Researcher: An arginine sits among acidic residues on a helix of bacterial ribonuclease H, the enzyme that cuts the RNA in RNA-DNA hybrids. The binder facing it is a nanobody, numbered sequentially along its chain.

The target sequence is: MRKQVEIFTDGSCLGNPGPGGYGAILRYQQHEKSFSGGYRLTTNNRMELMAAIVSLEALKEPCDIVISTDSQYVRQGITQWIHNWKKRGWKTADKKPVKNVDLWQRLDSALSHHQIRWEWVKGHAGHPENERCDELARAAAGNPTQDDVGYKPE

The starting nanobody is: EVQLVESGGGLVQPGGSLRLSCTTSTSVLNFVYVGWYRQAPGKQRELVASISRRGRTAYADSMKGRFTISRDNARNTVFLEMNNLTTEDTAVYYCNAAMIGGGGYVDSYWGQGTQVTVSS

In silico complex, binder last:
């Protein structure tokens, strides 16, 4: 029987592009583990992706997972774009590289061992886990200690 | 060393009130958030309420309207006011705090807990 895991995520970015951070909470029964990271130059969309990636990569076995995010970018990628991206070798219809392809490929790999249900939420109000993820992301963005080496500004 | 010390627990009759305190050994504003968890016998530990560095509060749905979290920055203390208590509120209450650690990791700190018993 697979473990039932909840993941809560949020990303934040000042200026966008600019300093950014992610926050995530992984919950299994009474156990919680939190993740946060801050990046000196990145984007909000990259931080939304990182929150999911880091929390999924922390799992050591296949799980049944509910992931909560308020990111429309993640929603559109998961529900609308990723199938065609994979079919086209991670290229757009114009044969250009998919934006944030490094993180999309990493996310796709991190998802592949699990049964995933996405919860597409609107905002953070009334949910202490989402509020904590937001606060973690904002705090990390305000004092970034890492470089987002995969971010390529245009 | 970061330390969290809870106090204010005890025995109370149904319908009664208690105020729990969590005093931090460092500035309470060093934490991204401080929160209260509880664990009843035979049950999983659950979040009750949290307050962020910026002062935003959040509550588990079952505690809304009965419990209030607040903070006294000068005394480095976070409070949980619990009103209209029932026997279902009997639990050990734990203070928890989170801080962004070196390298962007989250450091989590826990107190030893304070017992709340609601019994007639």

How do they meet?

Modeller: That arginine is the target's R132, and the binder's Y33, Y37 and S50 gather around it. CDR2 faces acidic residues on the same helix, while CDR3 reaches a neighbouring strand at target S34 to S36. Every structure and change in binding here is a computed prediction, with no measurement behind it.

Researcher: What does the mutation Y33->Q do in the binder's CDR1?

Modeller: Predicted binding is far weaker. The tyrosine lies against target R132 and L136, and the mutant has no reliable placement on the target. Glutamine probably cannot replace the broad surface that a ring offers an arginine and a leucine.

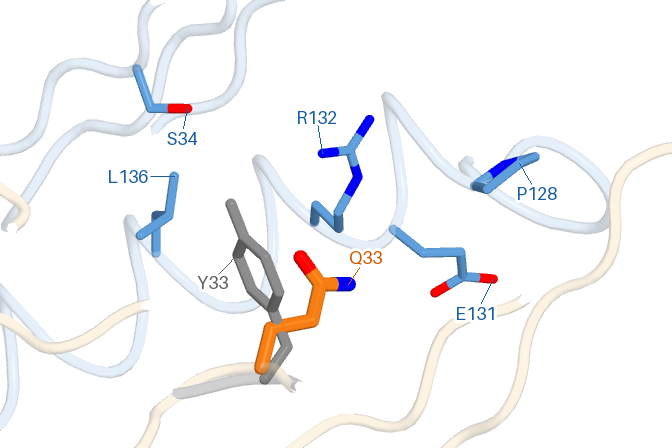
Y33->Q overlaid on the earlier pose near target R132 and L136, with the old side chain gray, the new one orange and target residues blue. Here and below, any dashes link polar atoms that lie close in one sampled model; the text counts only contacts that most of the models share.

Researcher: And S52->H, in CDR2?

Modeller: It comes out far behind in the prediction. The small serine fits against target E135, whereas the histidine mutant finds no dependable pose. The ring may be too bulky this close to the helix.

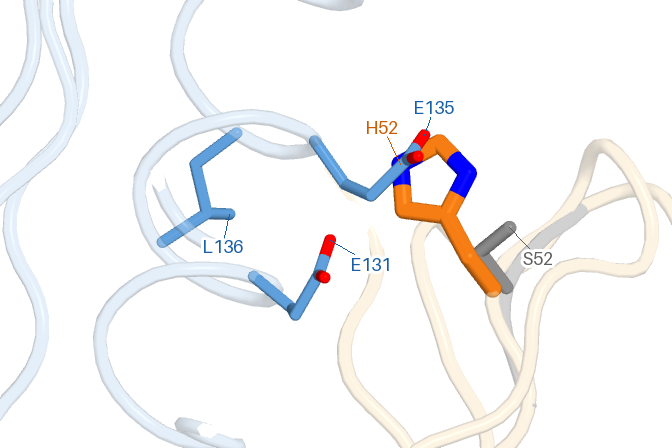
S52->H overlaid on the earlier pose, with target E131, E135 and L136.

Researcher: What about V32->S/R54->Q/Y59->L?

Modeller: Predicted binding is much weaker, and the docking becomes uncertain. In the starting binder, V32 rests on target E135, L136 and A139, R54 forms a salt bridge with E135, and Y59 only grazes P128. Losing a hydrophobic contact or a charge pair could each hurt, but this mutant cannot separate them.

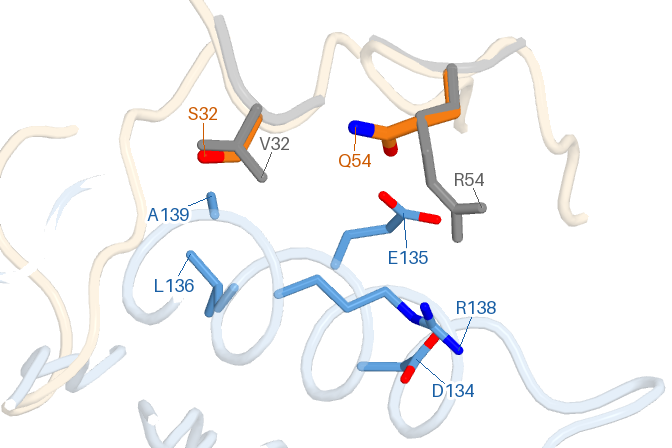
R54->Q and V32->S overlaid on the earlier pose, with target E135, L136, R138 and A139.

Researcher: Suppose R54->Y is the only mutation.

Modeller: That falls far behind in the prediction, with no convincing pose. The binder's arginine pairs with target E135, although it also lies near the like charge of R138. Tyrosine removes both interactions and adds a rigid ring, which suggests that the salt bridge, the fit or both outweigh the repulsion.

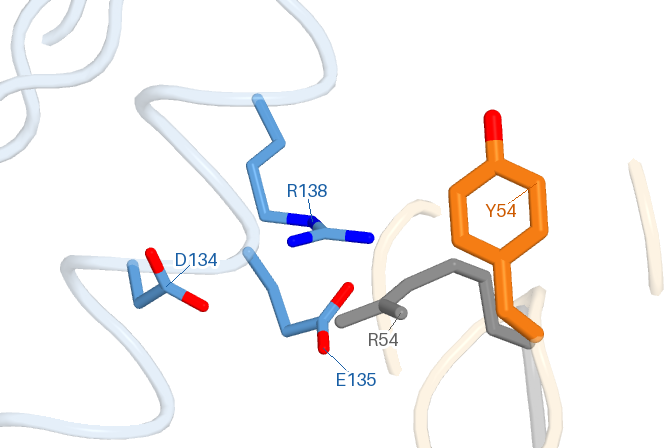
R54->Y beside target D134, E135 and R138.

Researcher: How does Y33->R fare?

Modeller: Predicted binding is far weaker, and the binder's position is unresolved. Arginine is long, but it gives up the ring lying on target R132 and L136 and would bring a positive charge up to R132. As glutamine also falls behind, the missing ring is the likelier common cause.

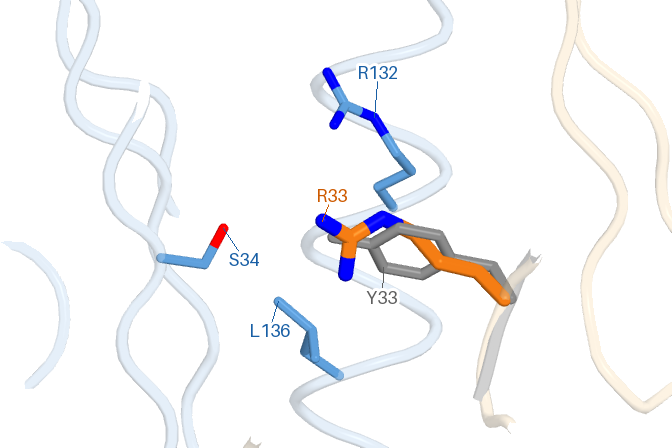
Y33->R overlaid on the earlier pose, with target S34, R132 and L136.

Researcher: Take R54->K/R56->D/V106->T.

Modeller: The prediction puts it far behind, without a settled pose. Binder R56 forms salt bridges with target D134 and E135, so aspartate would set acid against acid. The mutant also shortens the side chain at 54 that reaches E135, and adds a hydroxyl where V106 meets target S34, F35, S36 and L136. Any of these could contribute.

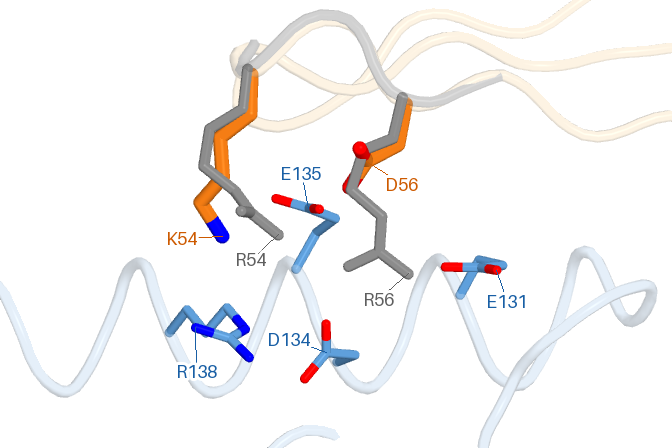
R54->K and R56->D overlaid on the earlier pose, with target E131, D134, E135 and R138.

Researcher: And V106->S alone, in CDR3?

Modeller: Much weaker predicted binding. Valine spans the target's strand at S34 to S36 and its helix at L136, and with serine no trustworthy pose remains. A small polar group probably covers that partly hydrophobic patch poorly, and serine also favors a strand shape less than valine does.

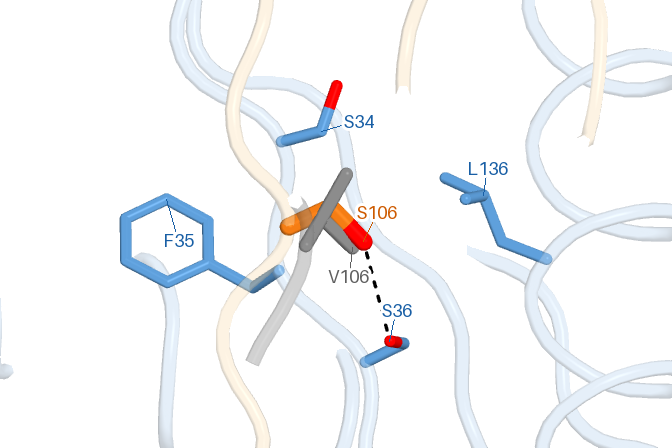
V106->S beside target S34, F35, S36 and L136.

Researcher: What happens with R56->K/G104->A/Y105->G?

Modeller: Predicted binding is stronger, and this becomes the running best. Binder position 56 trades its salt bridges with target D134 and E135 for one with E131. G104 only brushes target S36, whereas A104 makes a backbone-to-backbone hydrogen bond with it. Position 105 stays marginal with either residue. The backbone bond is a plausible benefit, though the mutations arrive together.

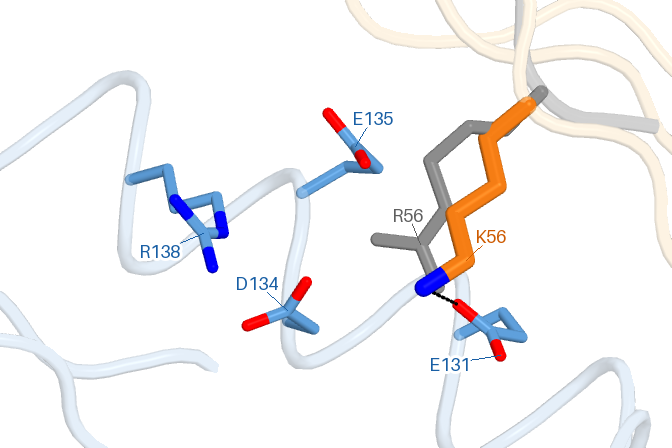
R56->K beside target E131, D134, E135 and R138.

Researcher: On that new background, what about K56->R/A58->G/V106->S?

Modeller: It comes out far behind in the prediction and cannot be placed reliably. In the running best, K56 pairs with target E131, A58 sits against P128 and E131, and V106 covers the strand and L136. V106->S is a natural suspect given its effect alone, but removing the methyl at 58 may also matter.

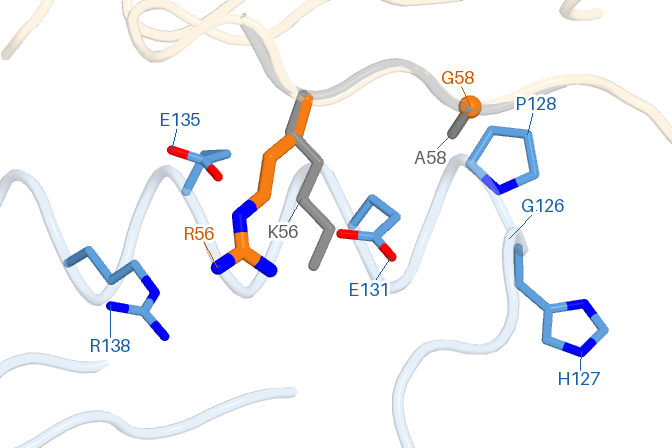
K56->R and A58->G overlaid on the earlier pose, with target P128, E131 and E135.

Researcher: And K56->R by itself?

Modeller: Predicted binding is about the same, so lysine stays. Arginine keeps the salt bridge to target E131 and adds D134, while binder S52 gains a hydrogen bond to E135, all without a clear benefit. Either positive residue seems to serve. That points to the CDR3 pair, G104->A/Y105->G, as the likely source of the earlier gain.

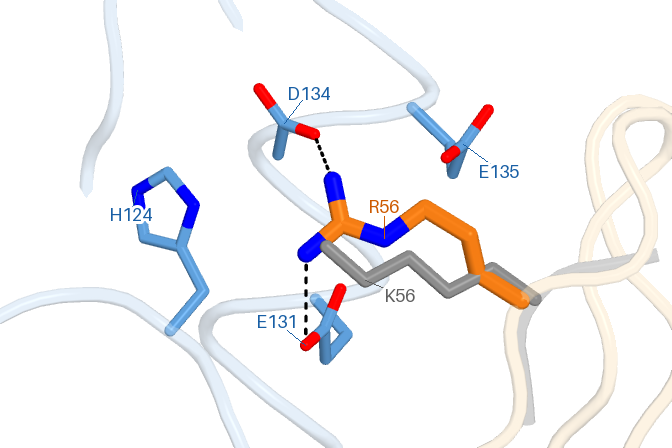
K56->R beside target H124, E131, D134 and E135.

Researcher: What does Y33->D give?

Modeller: Far weaker predicted binding. The tyrosine now hydrogen-bonds to target R132 as well as lying against it and L136, and the aspartate mutant has no credible pose. Even a charge opposite to R132 does not compensate. With neutral, positive and negative replacements all behind, the ring's size and shape appear to be what counts.

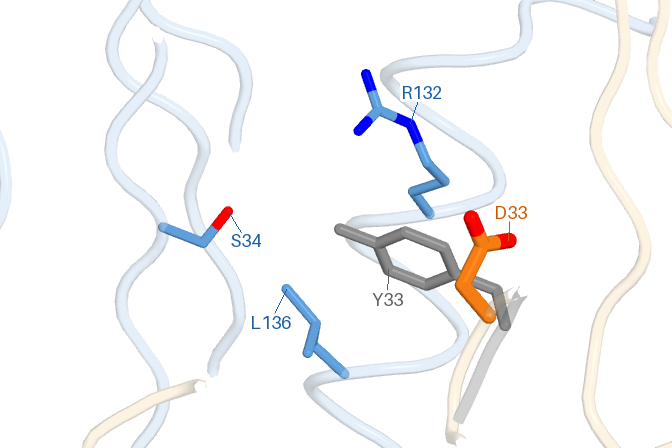
Y33->D overlaid on the earlier pose, with target S34, R132 and L136.

Researcher: Consider V32->E/R54->Y/V106->I.

Modeller: This mutant trails far behind in the prediction, its pose uncertain. Glutamate at binder position 32 would put a charge by target L136 and the acidic E135. Tyrosine removes R54's salt bridges, here to D134 and E135, and is costly alone in the starting design. So we learn little about whether isoleucine could take over V106's contacts with the strand and L136.

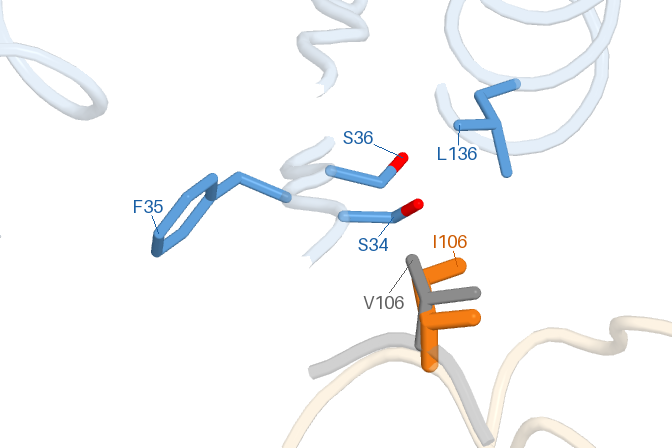
V106->I overlaid on the earlier pose, with target S34, F35, S36 and L136.

Researcher: What about A58->S, in CDR2?

Modeller: Predicted binding is far stronger, and the serine is carried forward. It lies against target P128 and E131 just as alanine does, so its own contacts do not explain the gain. Elsewhere, binder L47 comes against R132, and S50 and N96 form hydrogen bonds to it, while Q44 loses touch with target Q29. The binder may be settling more snugly around the arginine.

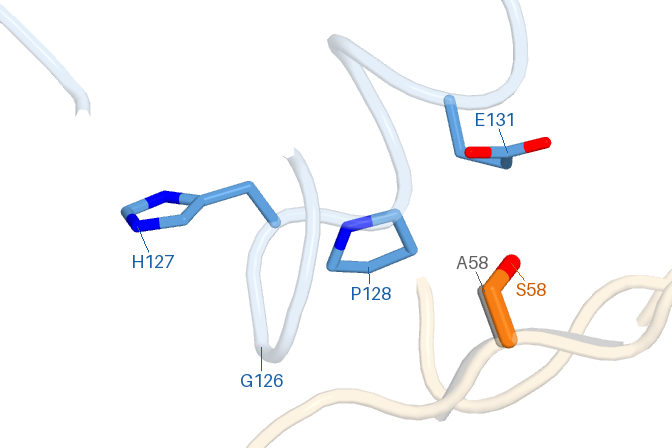
A58->S beside target G126, H127, P128 and E131.

Researcher: Next door, Y59->Q?

Modeller: The prediction comes out about level, and tyrosine is kept. Both side chains merely skim target G126 and P128. This ring seems to add little at the interface, unlike the binder's Y33.

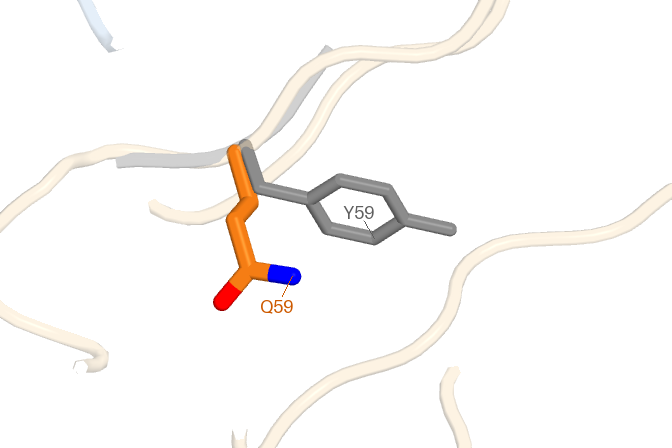
Y59->Q, with no target residue close enough to be drawn.

Researcher: And R53->S?

Modeller: Predicted binding is essentially unchanged, so the running best stands. Binder R53 has only a glancing contact with target A139, and serine makes no lasting one. With no salt bridge at stake, the charge appears dispensable.

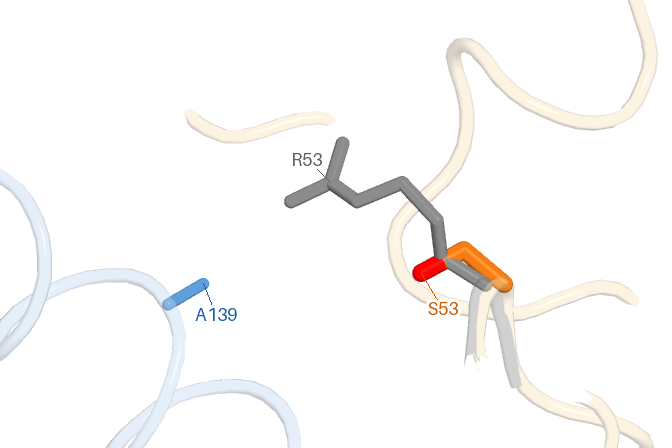
R53->S near target A139.

Researcher: How does R54->S compare?

Modeller: It comes out behind in the prediction. The binder's arginine pairs with target E135 and lies along R138, while serine has no persistent contact with the target. Since both a small replacement and a bulky one lose ground, the long, positive side chain probably helps despite the like charge nearby.

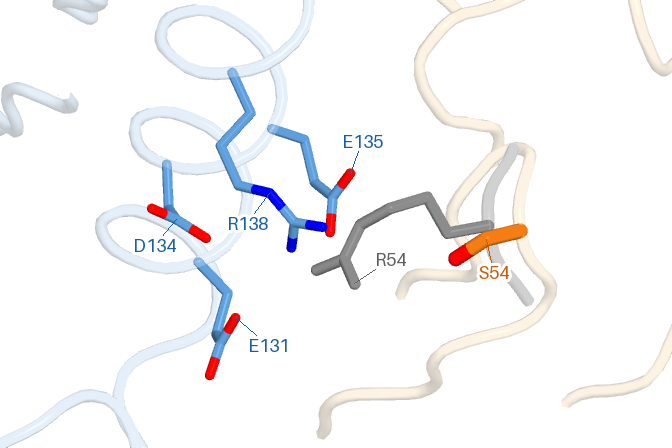
R54->S beside target E131, D134, E135 and R138.

Researcher: What does I100->G do in CDR3?

Modeller: Predicted binding is stronger, making this the running best. By now the isoleucine only brushes target S36, L136 and A139, and glycine is similarly light on S34, S36 and L136. Around it, binder G101 gains a backbone-to-backbone hydrogen bond with S36, N96 a hydrogen bond to E32, and Y33 a contact with I25. V106 gives up its packing against S34 to S36. Glycine's flexibility may let the loop realign along the target's strand.

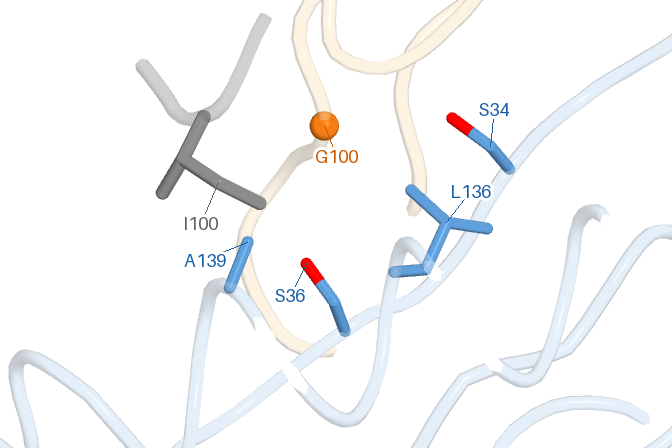
I100->G beside target S34, S36, L136 and A139.

Researcher: And G35->Q, in the binder's CDR1?

Modeller: Predicted binding is far weaker, with no dependable pose. The glycine makes only faint contact with target R132, but having no side chain may be its contribution. Glutamine would probably crowd the space that the arginine occupies.

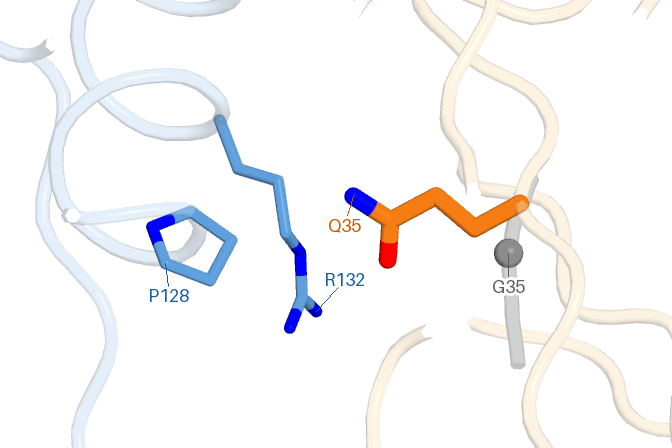
G35->Q near target P128 and R132.

Researcher: Which design is best overall?

Modeller: The one carrying R56->K/A58->S/I100->G/G104->A/Y105->G. Its predicted binding is far stronger than the starting design's, and its interface is modelled with confidence.

Its sequence is: EVQLVESGGGLVQPGGSLRLSCTTSTSVLNFVYVGWYRQAPGKQRELVASISRRGKTSYADSMKGRFTISRDNARNTVFLEMNNLTTEDTAVYYCNAAMGGGGAGVDSYWGQGTQVTVSS

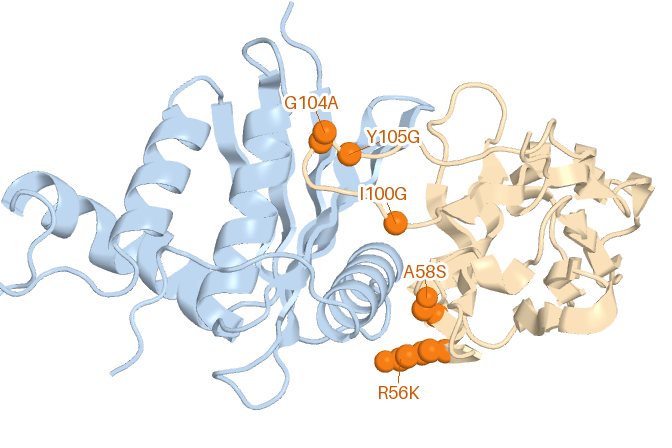
The final complex, with the target pale blue, the binder pale orange and the side chains that differ from the start as orange spheres.

Researcher: So what does this target want from a binder?

Modeller: The predictions favor a close fit around target R132. That means binder Y33's ring against it and L136, L47 alongside, hydrogen bonds from S50 and N96, and room left by G35. Along the helix, they favor small residues at binder 52 and 58, with serine well ahead of alanine at 58, and arginine at 54 to pair with target E135. Lysine and arginine serve equally at 56. Binder V32 covers E135 and L136, though it is never changed alone.

At the target's strand, the favored design pairs backbone with backbone: binder G101 with S36, V106 with S34 and S108 with E32, with glycine at 100 apparently making this easier. Binder D107 adds a salt bridge to target K33, and Y37 hydrogen-bonds to R27 and E32. Positions 53 and 59 tolerate the substitutions tried. The predictions argue against swapping the ring at 33 for a polar or charged group, adding bulk at 35 or 52, removing the charge at 54, and putting serine at 106.